The target is a DUF447 family protein from Aeropyrum.

Target sequence: MELAGHSLSEGVWLEFVAAPCGERYTMPLGVMGSGGAWRFRLYPGVGLLSIAESRGWRLDLRLLTPLDPLAYMESYLHRLEERLSYRGGCPEPDPALGSWYACPAVKEGVEEGAVWFRCRSLSPLASAPQHPYYRAYGCFVELLIAATKAKAGFREYLGLELGVLGRSLYACVEKSAPGRRDLVEAAKLALQDLLQAVGEA

Starting minibinder: NLKIIMIAVDILFNVQRGKIDIDKIRSALREIVELAKEGGEADIKLALKAFEEMKRYFSREGLDELVDLVSEHEKIVESL

Computed backbone of the complex, before any changes:
Amino acid sequence: MELAGHSLSEGVWLEFVAAPCGERYTMPLGVMGSGGAWRFRLYPGVGLLSIAESRGWRLDLRLLTPLDPLAYMESYLHRLEERLSYRGGCPEPDPALGSWYACPAVKEGVEEGAVWFRCRSLSPLASAPQHPYYRAYGCFVELLIAATKAKAGFREYLGLELGVLGRSLYACVEKSAPGRRDLVEAAKLALQDLLQAVGEA
Amino acid sequence: NLKIIMIAVDILFNVQRGKIDIDKIRSALREIVELAKEGGEADIKLALKAFEEMKRYFSREGLDELVDLVSEHEKIVESL
Repeated sequence: MELAGHSLSEGVWLEFVAAPCGERYTMPLGVMGSGGAWRFRLYPGVGLLSIAESRGWRLDLRLLTPLDPLAYMESYLHRLEERLSYRGGCPEPDPALGSWYACPAVKEGVEEGAVWFRCRSLSPLASAPQHPYYRAYGCFVELLIAATKAKAGFREYLGLELGVLGRSLYACVEKSAPGRRDLVEAAKLALQDLLQAVGEA
Repeated sequence: NLKIIMIAVDILFNVQRGKIDIDKIRSALREIVELAKEGGEADIKLALKAFEEMKRYFSREGLDELVDLVSEHEKIVESL
């Protein structure tokens, strides 16, 4: 099982931005190598699931590995769509945004409250240079995930300890990318969302 | 009040990193108390929840002096 010439271990989750053809829509999406194929799951209430249902449980997906971690937040906020060009109903795979892959996906079934899909293939469409280890990228994405889960009401983890984790991830972004003021400000907003959710629990 | 949570998180963040300044922590706890006094019932409940969670963390870490310090301020808010 390979991605852009790389062999990946079974059970590895990779975080993308997903954009279907035929609709101006994006969302952050985890995709996992499992059983010789690339798989992902969609929970009830997610817009991409509604799109899949309206199309006979098939999705012609474009998957983006962004160069800029802000793209994950922009996708979550449904602002990234405004920066995409479309050709033939599909997002143009602009390498200035990152590396792009085609995932023609089909439904496999329902498991543990989620609808599972398989990419029938995962084909590169455009490649961007891989950055070296980018600590602020990882810290920002982790902070965004924590904030979005807290807002979704994962109460098992809602407490001051989650707030401290978020504060530590914010400190990581601030220390590791002080020259990216836009990223530091976005991280601050994500932290505020996280702390508000903690306070409301 | 978001500020109550931010102060509590900052206390725990600094303690977790080994930055234990008792005078700064006492000042921060007093600020939470003042926010609870100025706020309504919701802010009082929030402060008490934050104090409970801080005590649980400090107790788990064996920081008994900090548990006692939080308890002192908790009693003030409980009397409101």

Every structure and binding effect described here is a computational prediction, not a measurement.

## Round 1: Leu12 and Arg60

The binder's mutations are leucine 12 to lysine and arginine 60 to histidine. Leu12, in helix 1, rests against target Leu160 and Val164, while Arg60, in helix 3, forms a salt bridge with target Glu161. With both changes, the binder is expected to bind far less tightly than the incumbent, the best design so far. No reliable pose emerges. A charge on a greasy patch or a lost salt bridge could each be responsible.

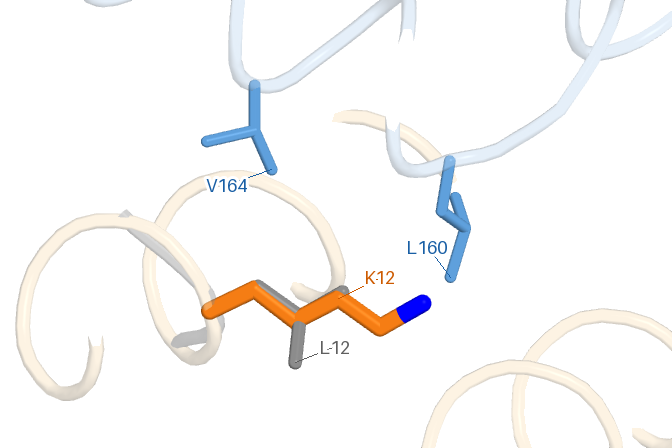
Leucine 12 to lysine, overlaid on the incumbent's pose near Leu160 and Val164, with the old side chain gray, the new orange and target residues blue. In every panel, a dashed line is a polar contact in that particular model; the discussion ignores those that don't recur across predictions.

## Round 2: Ile5 and Asp10

Helix 1 takes isoleucine 5 to methionine and aspartate 10 to phenylalanine. Ile5 touches target Leu160, Leu195 and Gly199, and Asp10 pairs with target Arg167. The combination is expected to weaken binding greatly. Its placement is uncertain. Phenylalanine cannot form the salt bridge, and flexible methionine may fit less snugly.

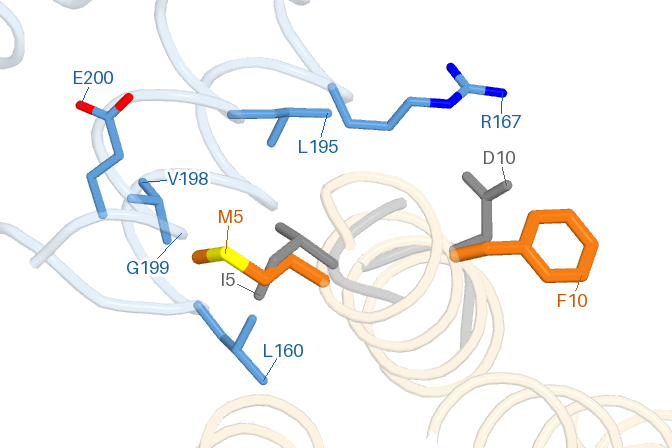
Isoleucine 5 to methionine and aspartate 10 to phenylalanine, overlaid near Leu160, Arg167 and Leu195.

## Round 3: Val9

The mutation is valine 9 to glutamine, at a helix 1 position nestled among target Gly163, Val164, Arg167 and Leu195. In the model, it renders the binder much less potent at binding the target. No dependable complex forms, probably because a longer, polar side chain suits this close, largely nonpolar site poorly.

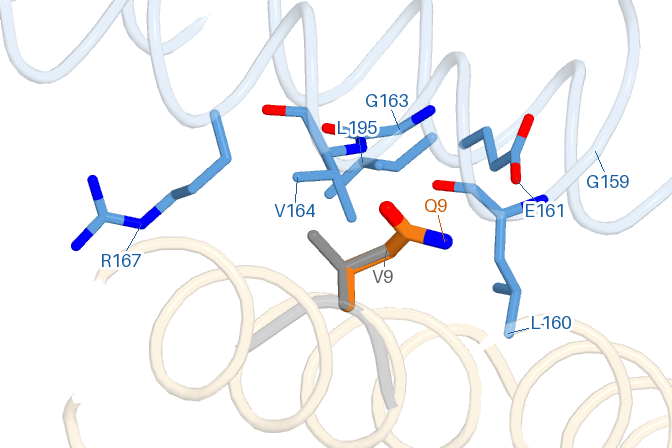
Valine 9 to glutamine, overlaid near Gly163, Val164, Arg167 and Leu195.

## Round 4: Phe13

Next is phenylalanine 13 to isoleucine. The ring extends from helix 1 onto target Arg167, Ser168 and Ala171. According to the prediction, the variant binds far worse than the incumbent. Its position is unresolved. Isoleucine is also hydrophobic, but may lack the ring's reach and flat face.

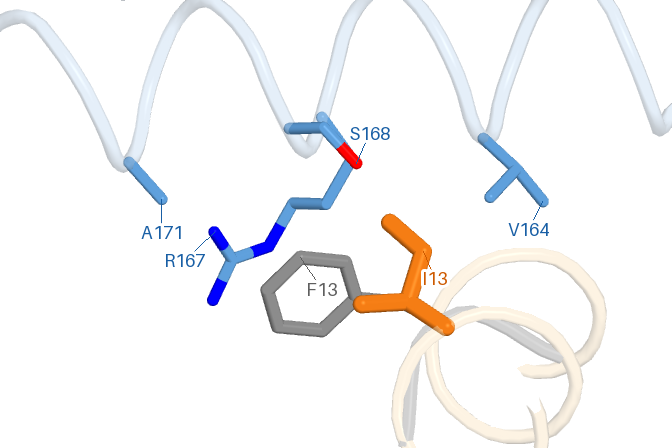
Phenylalanine 13 to isoleucine, overlaid near Arg167, Ser168 and Ala171.

## Round 5: Met54

Helix 3 takes methionine 54 to arginine, where the original only grazes target Leu160. With arginine, the binder is expected to bind much less tightly. There is no trustworthy pose, and so small a contact does not explain the loss. Met54 may help hold the binder's own helices together.

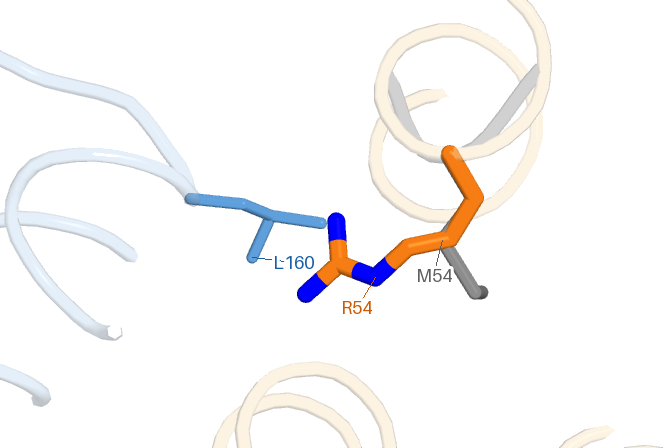
Methionine 54 to arginine, overlaid near Leu160.

## Round 6: Leu12 and Glu53

This round combines leucine 12 to isoleucine with glutamate 53 to histidine. Leu12 covers target Leu160 and Val164. Glu53, in helix 3, leans on Leu160 and hydrogen-bonds to its backbone. The pair is expected to weaken binding sharply.

Both new residues keep the packing partners, but the hydrogen bond disappears. Elsewhere, binder Val9 trades target Leu195 for Leu160, and Arg60 loses its salt bridge to target Glu161. The lost polar links are a plausible cause, though neither mutation is isolated.

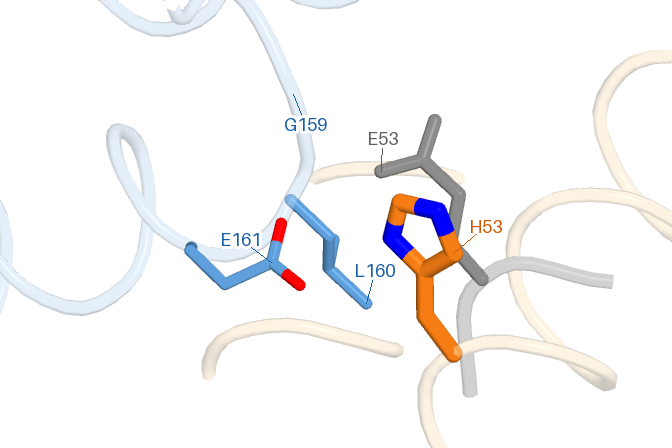
Glutamate 53 to histidine beside Gly159, Leu160 and Glu161.

## Round 7: Leu2 and Glu53

The mutations are leucine 2 to isoleucine and glutamate 53 to alanine. Leu2, near the start of helix 1, touches target Leu195, and Glu53 holds the Leu160 backbone. Together they are predicted to render the binder less potent at binding the target.

Ile2 adds target Gln192 and Gln196 to its contacts. Ala53 still meets Leu160 but offers no side-chain hydrogen bond, and the binder's Val9 contact with Leu195 and Arg60 bridge to Glu161 are lost. Extra packing at the edge apparently does not compensate.

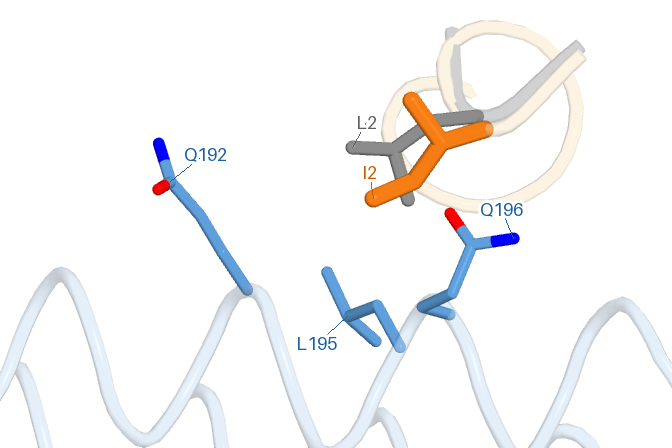
Leucine 2 to isoleucine beside Gln192, Leu195 and Gln196.

## Round 8: Val9 and Lys49

Here valine 9 to aspartate accompanies lysine 49 to methionine. Val9 sits against target Gly163, Val164, Arg167 and Leu195, while Lys49, in helix 3, brushes Ala201. According to the prediction, this variant binds much worse than the incumbent. It finds no convincing pose. Burying a charge at position 9 is the likelier problem, given round 3, but Met49 may contribute.

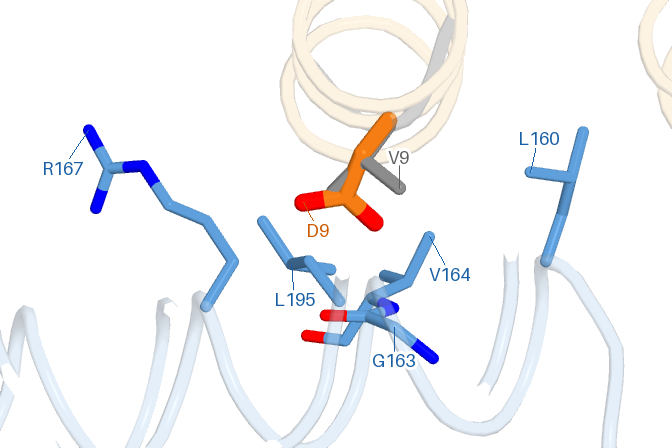
Valine 9 to aspartate, overlaid near Gly163, Val164, Arg167 and Leu195.

## Round 9: Phe13 and Leu46

The changes are phenylalanine 13 to valine and leucine 46 to isoleucine. Phe13 spans target Arg167, Ser168 and Ala171, and Leu46, in helix 3, lies against Gly199. With these mutations, the binder is expected to bind far less tightly. The complex is poorly defined. Valine covers less surface than the ring, and both replacements are beta-branched, which helices tend to disfavor.

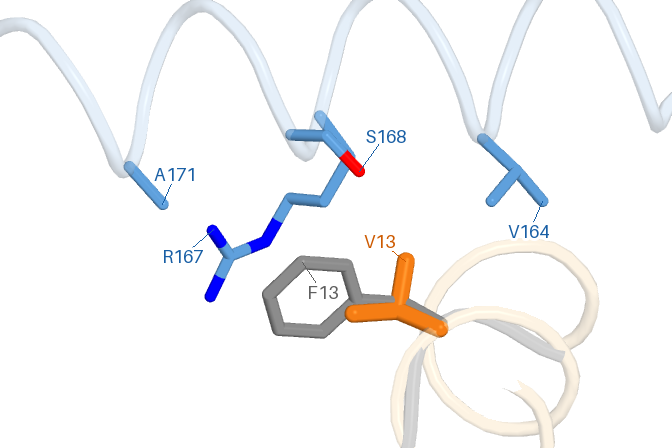
Phenylalanine 13 to valine, overlaid near Arg167, Ser168 and Ala171.

## Round 10: Phe13

The mutation is phenylalanine 13 to glutamate, replacing the ring that lies on target Arg167, Ser168 and Ala171. It is expected to weaken binding severely. No credible pose results. Any attraction to Arg167 seems a poor substitute for aromatic packing.

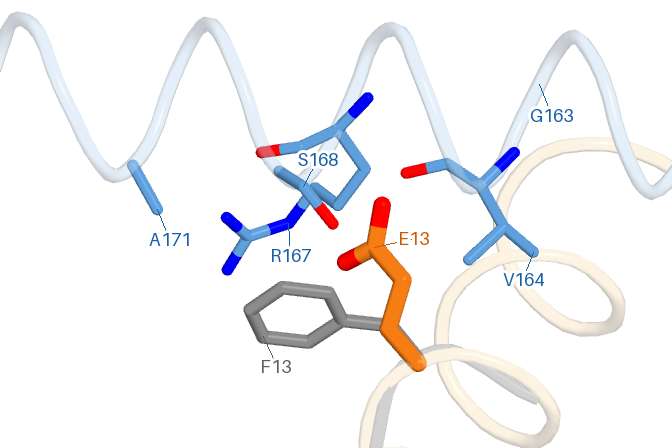
Phenylalanine 13 to glutamate, overlaid near Arg167, Ser168 and Ala171.

## Round 11: Lys49

Helix 3 takes lysine 49 to arginine. The lysine makes only glancing contact with target Ala201. The mutation is predicted to render the binder more potent at binding the target, and the variant becomes the incumbent.

Arg49 hydrogen-bonds to the backbone of Val198 and Ala201, at the target's C-terminal end. Its broad guanidinium group can reach several carbonyl oxygens at once, which likely explains the gain. This comes despite binder Arg17 now lying near the like-charged target Lys175.

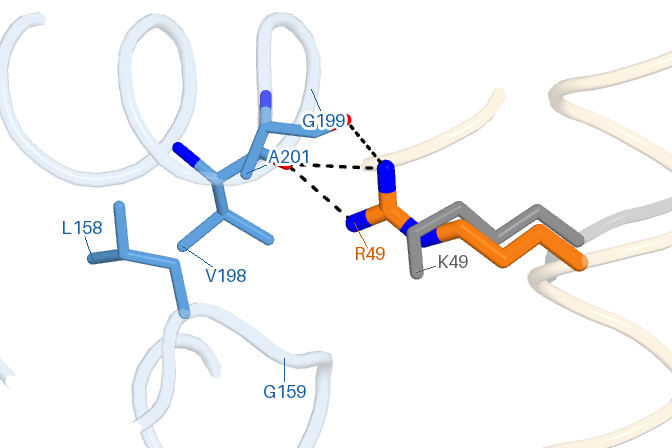
Lysine 49 to arginine beside Val198, Gly199 and Ala201.

## Round 12: Phe13 and Glu52

The Arg49 design receives phenylalanine 13 to tyrosine and glutamate 52 to arginine. Phe13 contacts target Arg167, Ser168 and Ala171, whereas Glu52 has no lasting partner on the target. According to the prediction, the variant binds far worse than the incumbent. Without a reliable pose, the effects of the added hydroxyl and the charge reversal cannot be separated.

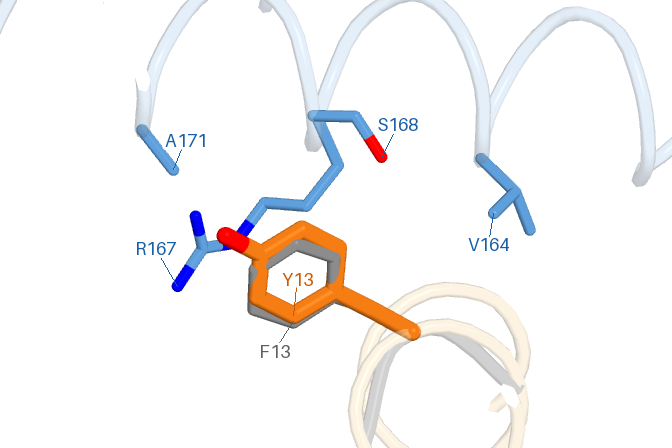
Phenylalanine 13 to tyrosine, overlaid near Arg167, Ser168 and Ala171.

## Round 13: Met6 and Arg49

This round pairs methionine 6 to tryptophan with arginine 49 to leucine. Met6, in helix 1, touches target Leu195, and Arg49 bonds to the Val198 and Ala201 backbone. With both, the binder is expected to bind much less tightly. Its docking is uncertain. Leucine cannot make those hydrogen bonds, and bulky tryptophan may crowd the target helix.

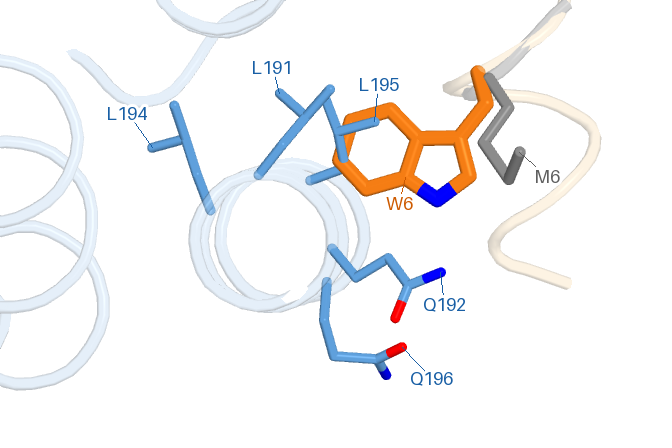
Methionine 6 to tryptophan, overlaid near Leu191, Gln192 and Leu195.

## Round 14: Phe13

The sole mutation is phenylalanine 13 to tyrosine, at the contact with target Arg167, Ser168 and Ala171. It is expected to weaken binding greatly, and no dependable pose appears. In this sequence the hydroxyl alone is enough to do harm, so round 12's result need not come from Arg52.

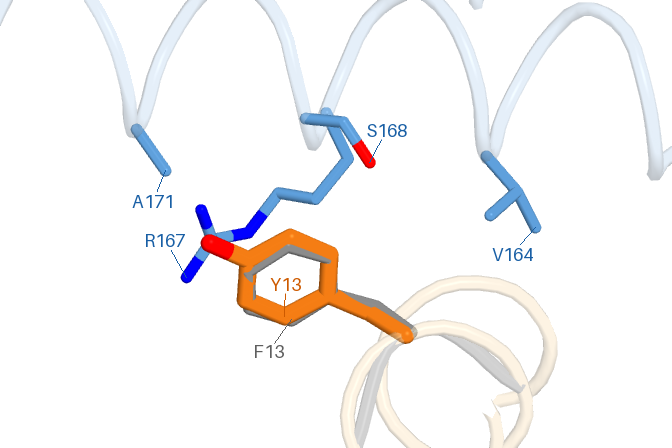
Phenylalanine 13 to tyrosine, overlaid near Val164, Arg167 and Ala171.

## Round 15: Phe13 and Arg56

Here phenylalanine 13 to tyrosine comes with arginine 56 to aspartate. Phe13 lies on target Arg167, Ser168 and Ala171, while Arg56, in helix 3, makes no consistent target contact. The pair is predicted to render the binder more potent at binding the target, and both mutations carry forward.

Tyr13 keeps Arg167 and Ser168 and exchanges Ala171 for Val164. Asp56 likewise has no steady partner, yet it is the only difference from round 14, so it rescues the tyrosine variant. The contacts do not explain why, although altered charge balance is a possibility. Asp56 is untested alongside Phe13, leaving it unclear whether tyrosine itself helps.

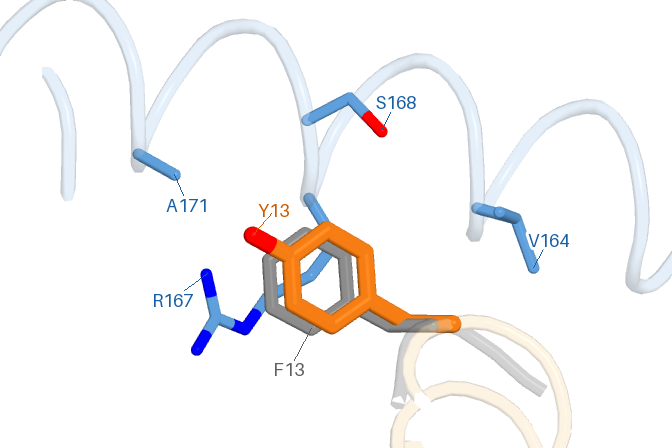
Phenylalanine 13 to tyrosine beside Val164, Arg167 and Ser168.

## Round 16: Asp10

The mutation is aspartate 10 to asparagine, at the helix 1 salt bridge with target Arg167. According to the prediction, the variant binds far worse than the incumbent. It has no well-defined pose. Asparagine is nearly the same size but neutral, which suggests that the charge matters.

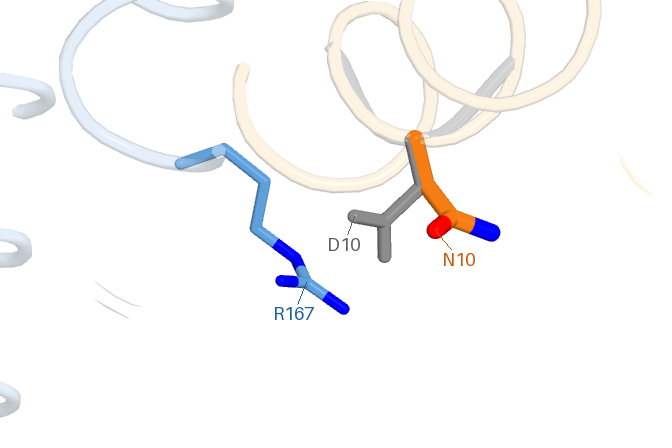
Aspartate 10 to asparagine, overlaid near Arg167.

## The resulting design

The best design comes from round 15 and carries Tyr13, Arg49 and Asp56. It is predicted to bind better than the start, through a confidently modelled interface.

Final sequence: NLKIIMIAVDILYNVQRGKIDIDKIRSALREIVELAKEGGEADIKLALRAFEEMKDYFSREGLDELVDLVSEHEKIVESL

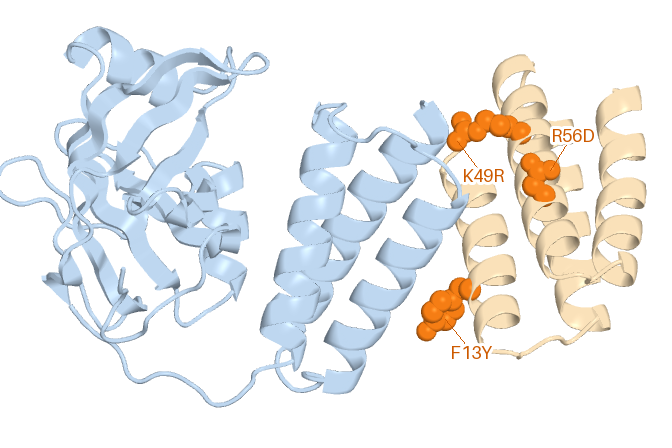
The final complex, with the target pale blue, the binder pale orange and side chains that differ from the start as orange spheres.

## What the target wants

The predictions favor nonpolar packing around target Leu160, Val164, Leu195 and Gly199, supplied by binder Leu2, Ile5, Ala8, Val9, Leu12 and Leu46. Position 9 appears to need a small hydrophobic side chain. Position 13 favors an aromatic ring against target Arg167 and Ser168, with tyrosine succeeding only alongside Asp56.

Charged residues anchor the edges. Binder Asp10 pairs with target Arg167, and Arg60 with Glu161. Glu53 hydrogen-bonds to target Tyr157 and the Leu160 backbone, while Arg49 reaches the backbone of Leu158, Val198, Gly199 and Ala201. The support is most direct for Asp10 and Arg49, since positions 53 and 60 change only in double mutants.

The predictions argue against polar side chains at 9, nonaromatic ones at 13, a neutral residue at 10 and arginine at 54. Positions with little or no target contact, such as 54 and 56, should not be assumed free to change.